The target was a ProQ/FINO family protein from Enterobacteriaceae.

Target sequence: QKSAVNENKKVKKKDAVAEKTRKKQPQPWYLKKQITFPPKYPKEYFEKCFNKVRAVFPELWTDEKKNLPLKSGILQDVEKYLADNPDVDLTIEEWNCAVQVMTFRWQYLQNCTVPGATRYDLYGKPAGTVKKAHATYAQLVLDARKKASEKKQLKRKG

Starting minibinder sequence: DDDDDDDDEDDLDELQRYMRPARRSLRRRLRSSPSSPDYEKIREAAAKFKKSGSDDDLVDFLKYLIRVYPLPLALDLIEEFLDQ

This is the structural model for those sequences.
Amino acid sequence: QKSAVNENKKVKKKDAVAEKTRKKQPQPWYLKKQITFPPKYPKEYFEKCFNKVRAVFPELWTDEKKNLPLKSGILQDVEKYLADNPDVDLTIEEWNCAVQVMTFRWQYLQNCTVPGATRYDLYGKPAGTVKKAHATYAQLVLDARKKASEKKQLKRKG
Amino acid sequence: DDDDDDDDEDDLDELQRYMRPARRSLRRRLRSSPSSPDYEKIREAAAKFKKSGSDDDLVDFLKYLIRVYPLPLALDLIEEFLDQ
Repeated sequence: QKSAVNENKKVKKKDAVAEKTRKKQPQPWYLKKQITFPPKYPKEYFEKCFNKVRAVFPELWTDEKKNLPLKSGILQDVEKYLADNPDVDLTIEEWNCAVQVMTFRWQYLQNCTVPGATRYDLYGKPAGTVKKAHATYAQLVLDARKKASEKKQLKRKG
Repeated sequence: DDDDDDDDEDDLDELQRYMRPARRSLRRRLRSSPSSPDYEKIREAAAKFKKSGSDDDLVDFLKYLIRVYPLPLALDLIEEFLDQ
């Protein structure tokens, strides 16, 4: 008949979320989680967060891969890992600090402007590709950074 | 130029400056009604792009995201809004 292969499903977790409660207007999870952006951190705090992430995920942000695009949904992967491993010395806030800086790096954004570029997961393995919408977003961020840099240079000279 | 040892502090400072308008917008939104009109406008722009497929509509949608959400969250949300 068939070896009913395990195409059974990967259950779509997004669909399941839509079924839980409808009484209140759902707030996106990111609004509840990080109400304020981090203040100006000393470089030492970012270095702490980066080192802690590297200790937990040693294949993430190696010298060869630190500028390569990250997997879509990687935040949910980190959240699941931390929930499954409560003894790990890393908080989601420390992850957020590190990833905000690492995904804002100039070279990271440039690598994200190429549709079809390979994305990588927490373990350094290929996990999808950059889609057109992501590449367009990265280019918009780069354009805004270029405009800000040119304005800053003009002020110094003027 | 973008090696580990020379640009992380500049990137951190630049990130803070880039995120300043988004912080103000997010702060204002969290103090207003939970059913934020900006969230509905983002959903509307995404639906318009999904119907038209045009690059202009994609750019409009993404500019709304940039104004509201920090960079790591915006990248994760692009697929969520477009899959609806």

All structures and changes in binding were computed, not measured.

The first mutant combined D3F in helix 1 with A74M in helix 4. Binder Asp3 had no steady partner, while Ala74 lay against target Tyr137. Applied together, the substitutions were predicted to benefit binding, and the mutant became the reference, the design on which further changes were made. In a shifted pose, Phe3 met target Phe46, Glu47 and Phe50, and Met74 stayed on Tyr137. Either larger side chain could have buried more nonpolar surface.

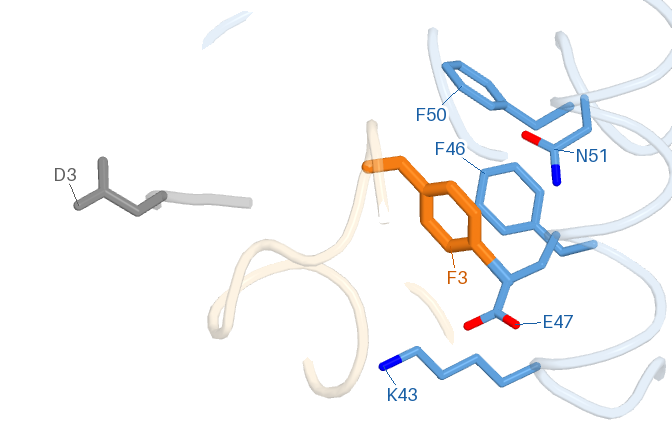
D3F beside target Phe46, Glu47 and Phe50, with the old binder laid onto the new pose (old side chain gray, new orange, target blue). Dashes in these pictures mark polar contacts in a single prediction; the text counts only contacts that most of the models share.

E14Q and E79R altered two binder glutamates. Glu14 touched target Phe104 and formed a salt bridge with Arg145, while Glu79 hydrogen-bonded to Ser72 and touched His134. The computed verdict was detrimental, and no reliable pose emerged. Removing negative charge near basic target residues may have been costly.

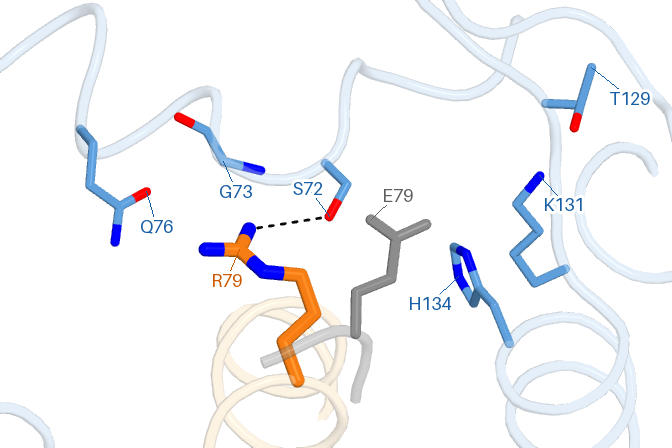
E79R near target Ser72, Lys131 and His134.

Y18W and M19Y enlarged helix 1 residues that rested on target Phe104 and Val141, and on Phe37, respectively. Once they were made, the predicted interaction was essentially preserved, and the reference stayed. Trp18 additionally reached target Ala144 and Tyr19 reached Pro38, suggesting room for larger rings but little reward.

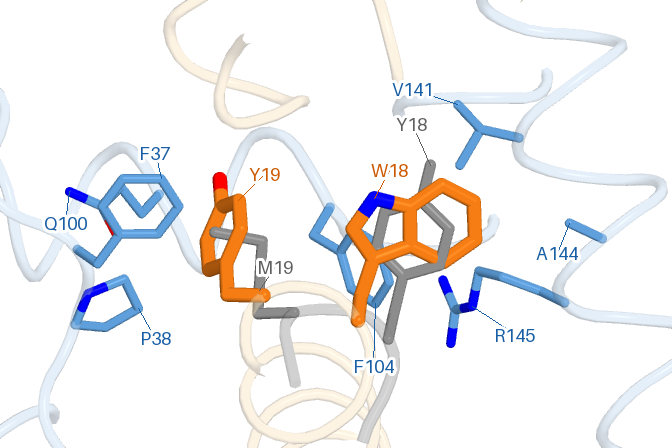
Y18W and M19Y among target Phe37, Pro38, Phe104, Val141 and Ala144.

L71P and L75V lay at the start of helix 4, where binder Leu71 touched target Phe104 and Tyr137, and Leu75 made a backbone hydrogen bond to His134. The model expected binding to rise, and both were carried forward. Pro71 retained Phe104, while Val75 nestled against target Ser72, Arg119 and His134. Proline may have stabilized the first turn, or valine may have fitted more snugly.

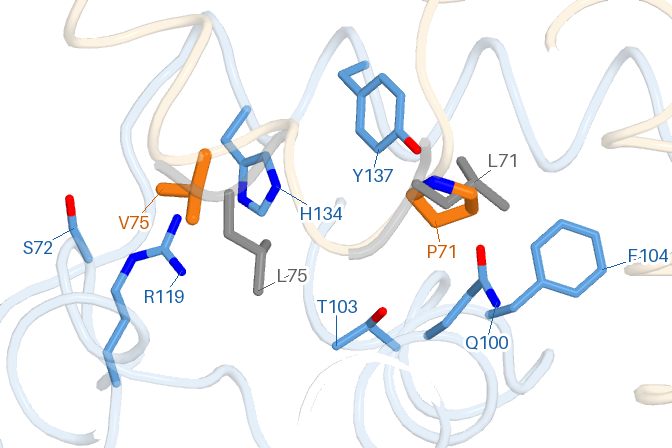
L71P and L75V with target Ser72, Phe104, Arg119 and His134.

D8L, L58R, V68I and M74R came next. Binder Asp8 paired with target Arg105, Leu58 in helix 3 lay on Lys132, Ala133 and Thr136, Val68 had no steady partner, and Met74 touched Tyr137. The set was predicted to be detrimental. The pose moved, and although Leu8 found target Phe46 and Met102, Arg58 kept only Ala133 and Arg74 left Tyr137 for Asn96. The arginines probably suited these packing sites poorly.

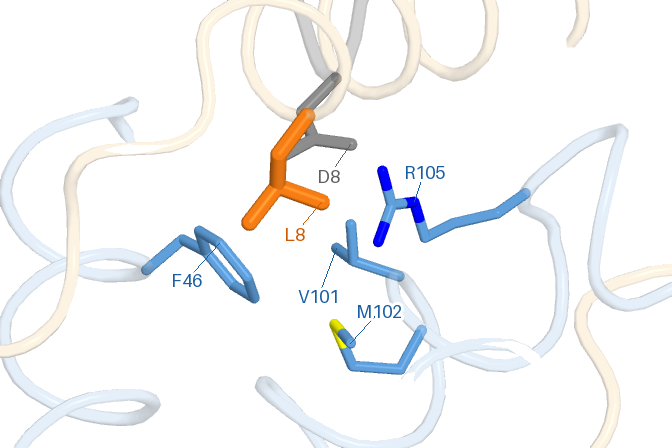
D8L beside target Phe46, Met102 and Arg105.

D11N and M74F changed the binder aspartate paired with target Arg145 and the methionine on Tyr137. The modelled effect was unfavorable. Asn11 hydrogen-bonded to Arg145 and the target's Val101 backbone, and Phe74 still touched Tyr137. Neutral hydrogen bonds may not have repaid the lost salt bridge, or the rigid ring may have fitted less well.

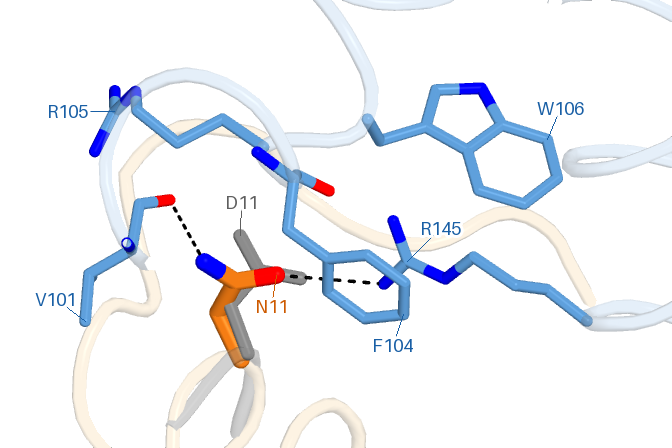
D11N near target Val101 and Arg145.

F3K and L15R put positive charges in helix 1, where Phe3 touched target Phe46, Phe50 and Met102, and Leu15 touched Gln100, Val101 and Phe104. With both made, predicted binding stayed level, and the reference was retained. In a shifted pose Lys3 had no lasting contact, so Phe3 appeared dispensable. Arg15 lay along Phe104 and hydrogen-bonded to the Val101 backbone, perhaps compensating for the leucine.

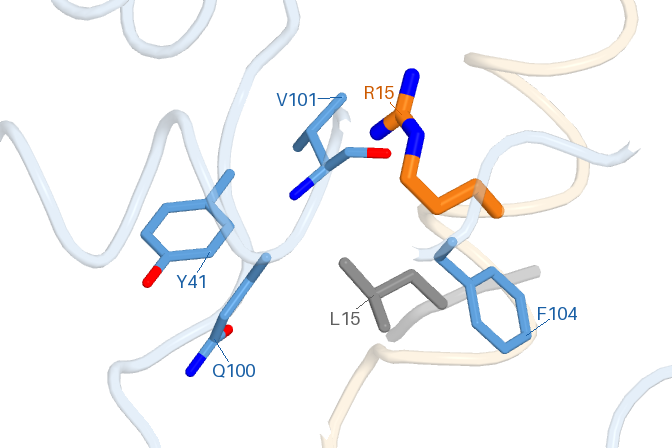
L15R with target Gln100, Val101 and Phe104.

L30F and E80D concerned binder Leu30, which touched target Leu31, and Glu80, which grazed Trp29. For this pair, the model expected binding to fall. Phe30 only brushed target Gln34 and Ile35, while Asp80 met Pro28 and Tyr30. The pose shifted and binder Leu12 lost target Phe46 and Val101, but the contacts left the cause unclear.

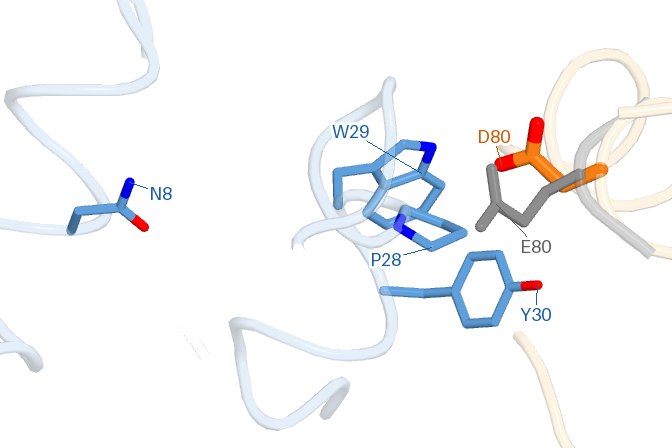
E80D near target Pro28, Trp29 and Tyr30.

Another mutant combined L15F, L26V, P71E and D83Y. Binder Leu15 and Pro71 both touched target Phe104, whereas Leu26 and Asp83 merely grazed Ile35 and Lys9. The combination was predicted to be neutral and was not kept. Phe15 retained the leucine's partners, Val26 had none, Glu71 paired with target Arg119, and Tyr83 reached Lys131. These gains may have offset losses in the shifted pose, including binder Pro70 on target Phe37.

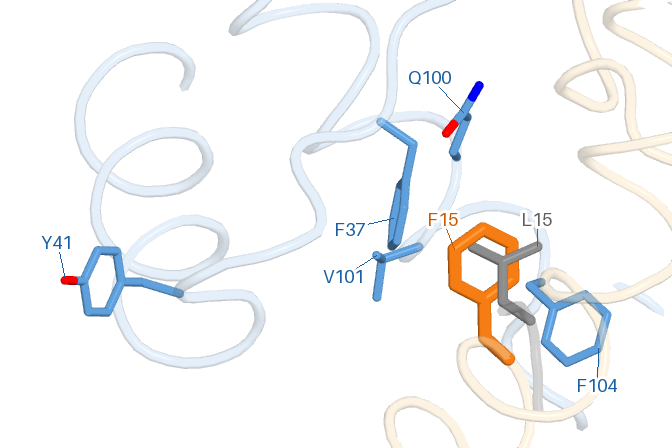
L15F among target Gln100, Val101 and Phe104.

E9Y, P72L, L73F and M74W all added bulk. Binder Glu9 paired with target Lys43, Pro72 touched Val99 and Gln100, Leu73 touched Trp29, and Met74 touched Tyr137. The predicted verdict was detrimental. Tyr9 lost the salt bridge, and although the helix 4 residues reached new partners, binder Leu12 and Tyr18 lost some of theirs. Crowding at helix 4 may have unseated helix 1.

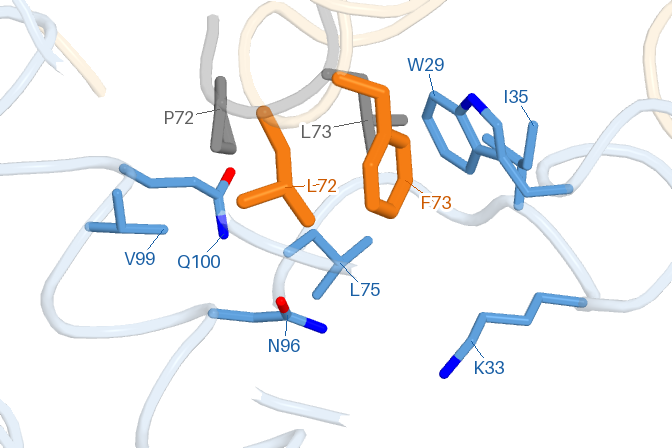
P72L and L73F near target Trp29, Ile35, Asn96 and Gln100.

L12K, L15N, Q16R and L73K were then combined. Binder Leu12 lay on target Lys43, Phe46 and Val101, Leu15 on Gln100, Val101 and Phe104, and Leu73 on Trp29, while Gln16 grazed Pro39 and Tyr41. Once they were made, the modelled interaction was undermined. The binder adopted a different pose, in which only Arg16 of the four held steady contacts, with target Phe37 and Pro38. Removing so much hydrophobic surface at once was the likely cause.

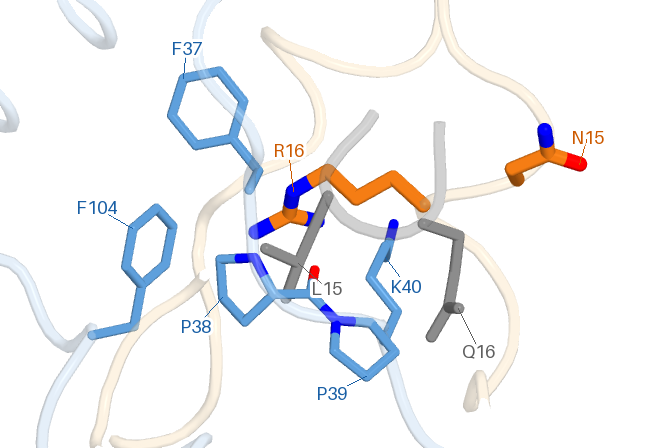
Q16R and L15N near target Phe37, Pro38 and Phe104, with the old binder laid onto the new pose.

D2Y and L26N changed binder Asp2, which touched target Phe50, and Leu26, which skimmed Ile35. The model expected binding to hold, and neither was kept. Tyr2 engaged target Phe46, Met102 and Arg105, and Asn26 had no steady partner. As the pose shifted, binder Leu12 lost Phe46 and Val101, so one contact seemed to have replaced another.

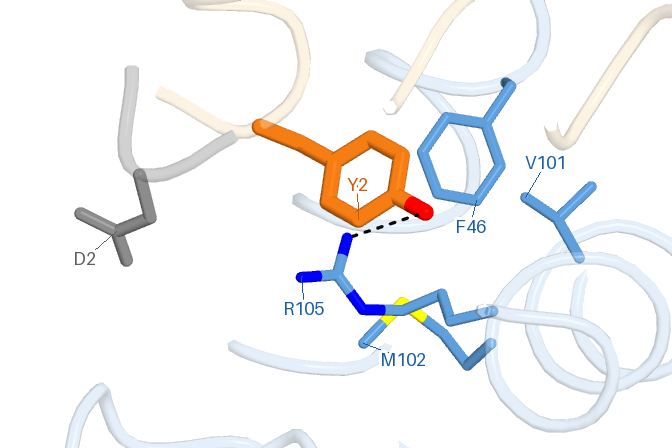
D2Y beside target Phe46, Met102 and Arg105, with the old binder laid onto the new pose.

R17N removed a binder charge close to the like-charged target Lys152, and L82K replaced a leucine that scarcely reached Ala133. Together they were predicted to be strongly detrimental, leaving no dependable pose. The old contacts did not explain this, although the binder's own fold may have suffered.

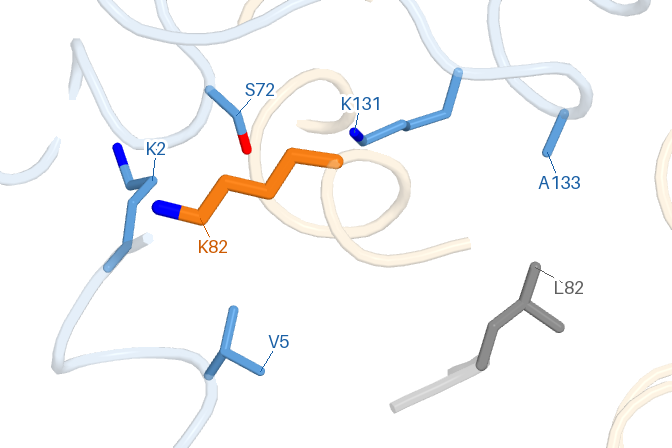
L82K near target Lys131 and Ala133, with the mutant laid onto the reference pose.

L58F and V68A both lay in helix 3, where Leu58 touched target Lys132, Ala133 and Thr136, and Val68 had no steady target contact. The computed effect was severely unfavorable, again without a trustworthy pose. Both mutants that lost Leu58 fared badly, hinting at a close fit, but both also changed Val68.

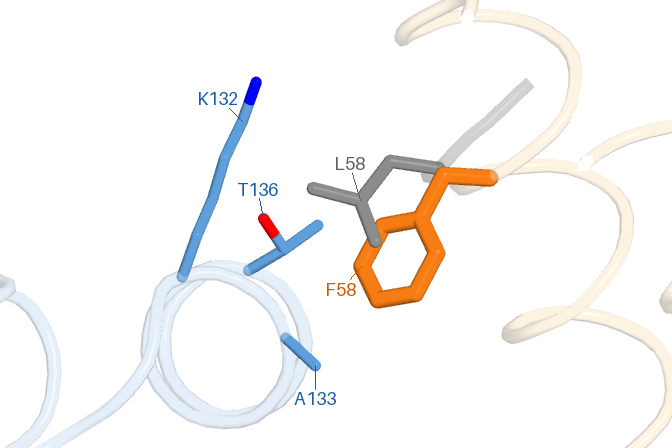
L58F against target Lys132, Ala133 and Thr136.

L15M, D55E, P71E and E79A followed. Binder Leu15 and Pro71 touched target Phe104, Asp55 paired with Lys132, and Glu79 hydrogen-bonded to Ser72. With these in place, the predicted interaction weakened. Met15 kept the leucine's partners, but Glu55 and Ala79 had none, and Glu71 only grazed target Tyr137. Uncompensated loss of the polar links was a plausible cause.

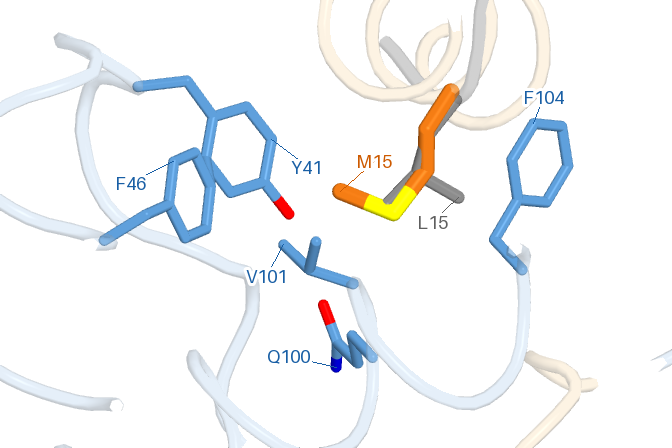
L15M among target Gln100, Val101 and Phe104.

D8E and E14A changed the binder residues that formed salt bridges with target Arg105 and Arg145. The model expected little change in binding, and the reference stood. The pose shifted and both bridges disappeared, while binder Asp11 gained contact with Arg105. Glu14 thus appeared expendable, pointing to E79R as the likelier problem in the earlier E14Q mutant.

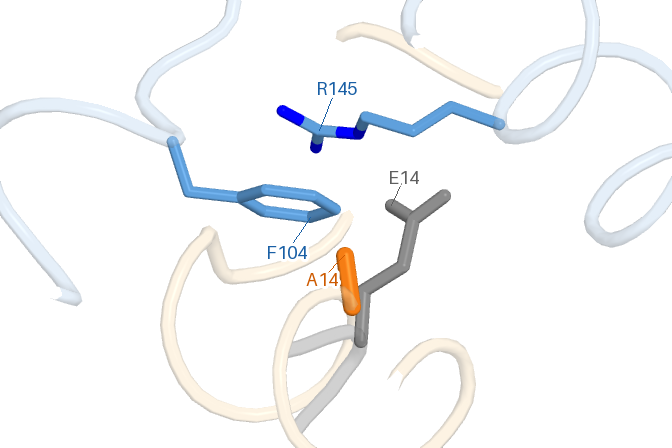
E14A beside target Phe104 and Arg145.

Q16H, R23Q, P72G and L73E spanned helices 1 and 4. Binder Gln16 and Arg23 made only glancing contacts around target Pro39, while Pro72 touched Val99 and Gln100, and Leu73 touched Trp29. The set was predicted to be strongly beneficial and became the reference. His16 met target Lys40, Gln23 met Phe37, Gly72 made a backbone hydrogen bond to Gln100, and Glu73 paired with Lys33. Binder Asp13 also gained a salt bridge to Lys40. Closer backbone approach and better charge matching may both have contributed, though no substitution was tested alone.

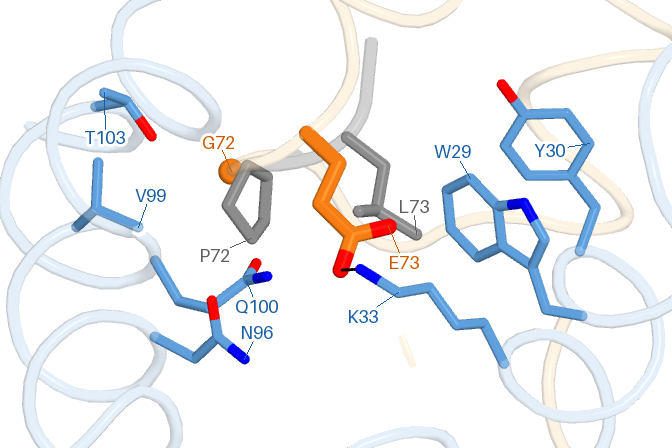
L73E and P72G with target Trp29, Lys33 and Gln100.

This mutant was the best overall, predicted with a confident interface to bind far better than the starting design. It carried D3F, Q16H, R23Q, L71P, P72G, L73E, A74M and L75V.

Final sequence: DDFDDDDDEDDLDELHRYMRPAQRSLRRRLRSSPSSPDYEKIREAAAKFKKSGSDDDLVDFLKYLIRVYPPGEMVDLIEEFLDQ

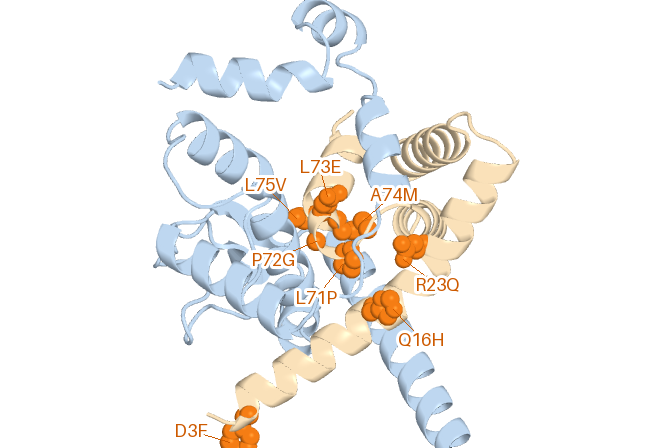
The final complex, with the target pale blue, the binder pale orange and side chains differing from the start as orange spheres.

Overall, the predictions favored a hydrophobic helix 1 face, with binder Leu12, Leu15, Tyr18 and Met19 covering target Phe46, Val101, Phe104 and Phe37, though positions 15, 18 and 19 tolerated some variation. Aliphatic residues at binder positions 58, 62, 66, 74 and 78 covered the target helix from Ala133 to Leu140. The preferred start of helix 4 was compact, with Pro71, Gly72 and Val75. Around these patches, the favored design set binder Asp11, Asp13, Asp55 and Glu73 against target Arg145, Lys40, Lys132 and Lys33.

The predictions disfavored mutants that placed large rings or arginine at binder positions 58 or 74, crowded positions 72 and 73, lost Glu79, combined R17N with L82K, or made several interface leucines polar together. Because substitutions always came in groups, these preferences were firmer for combinations than for single residues.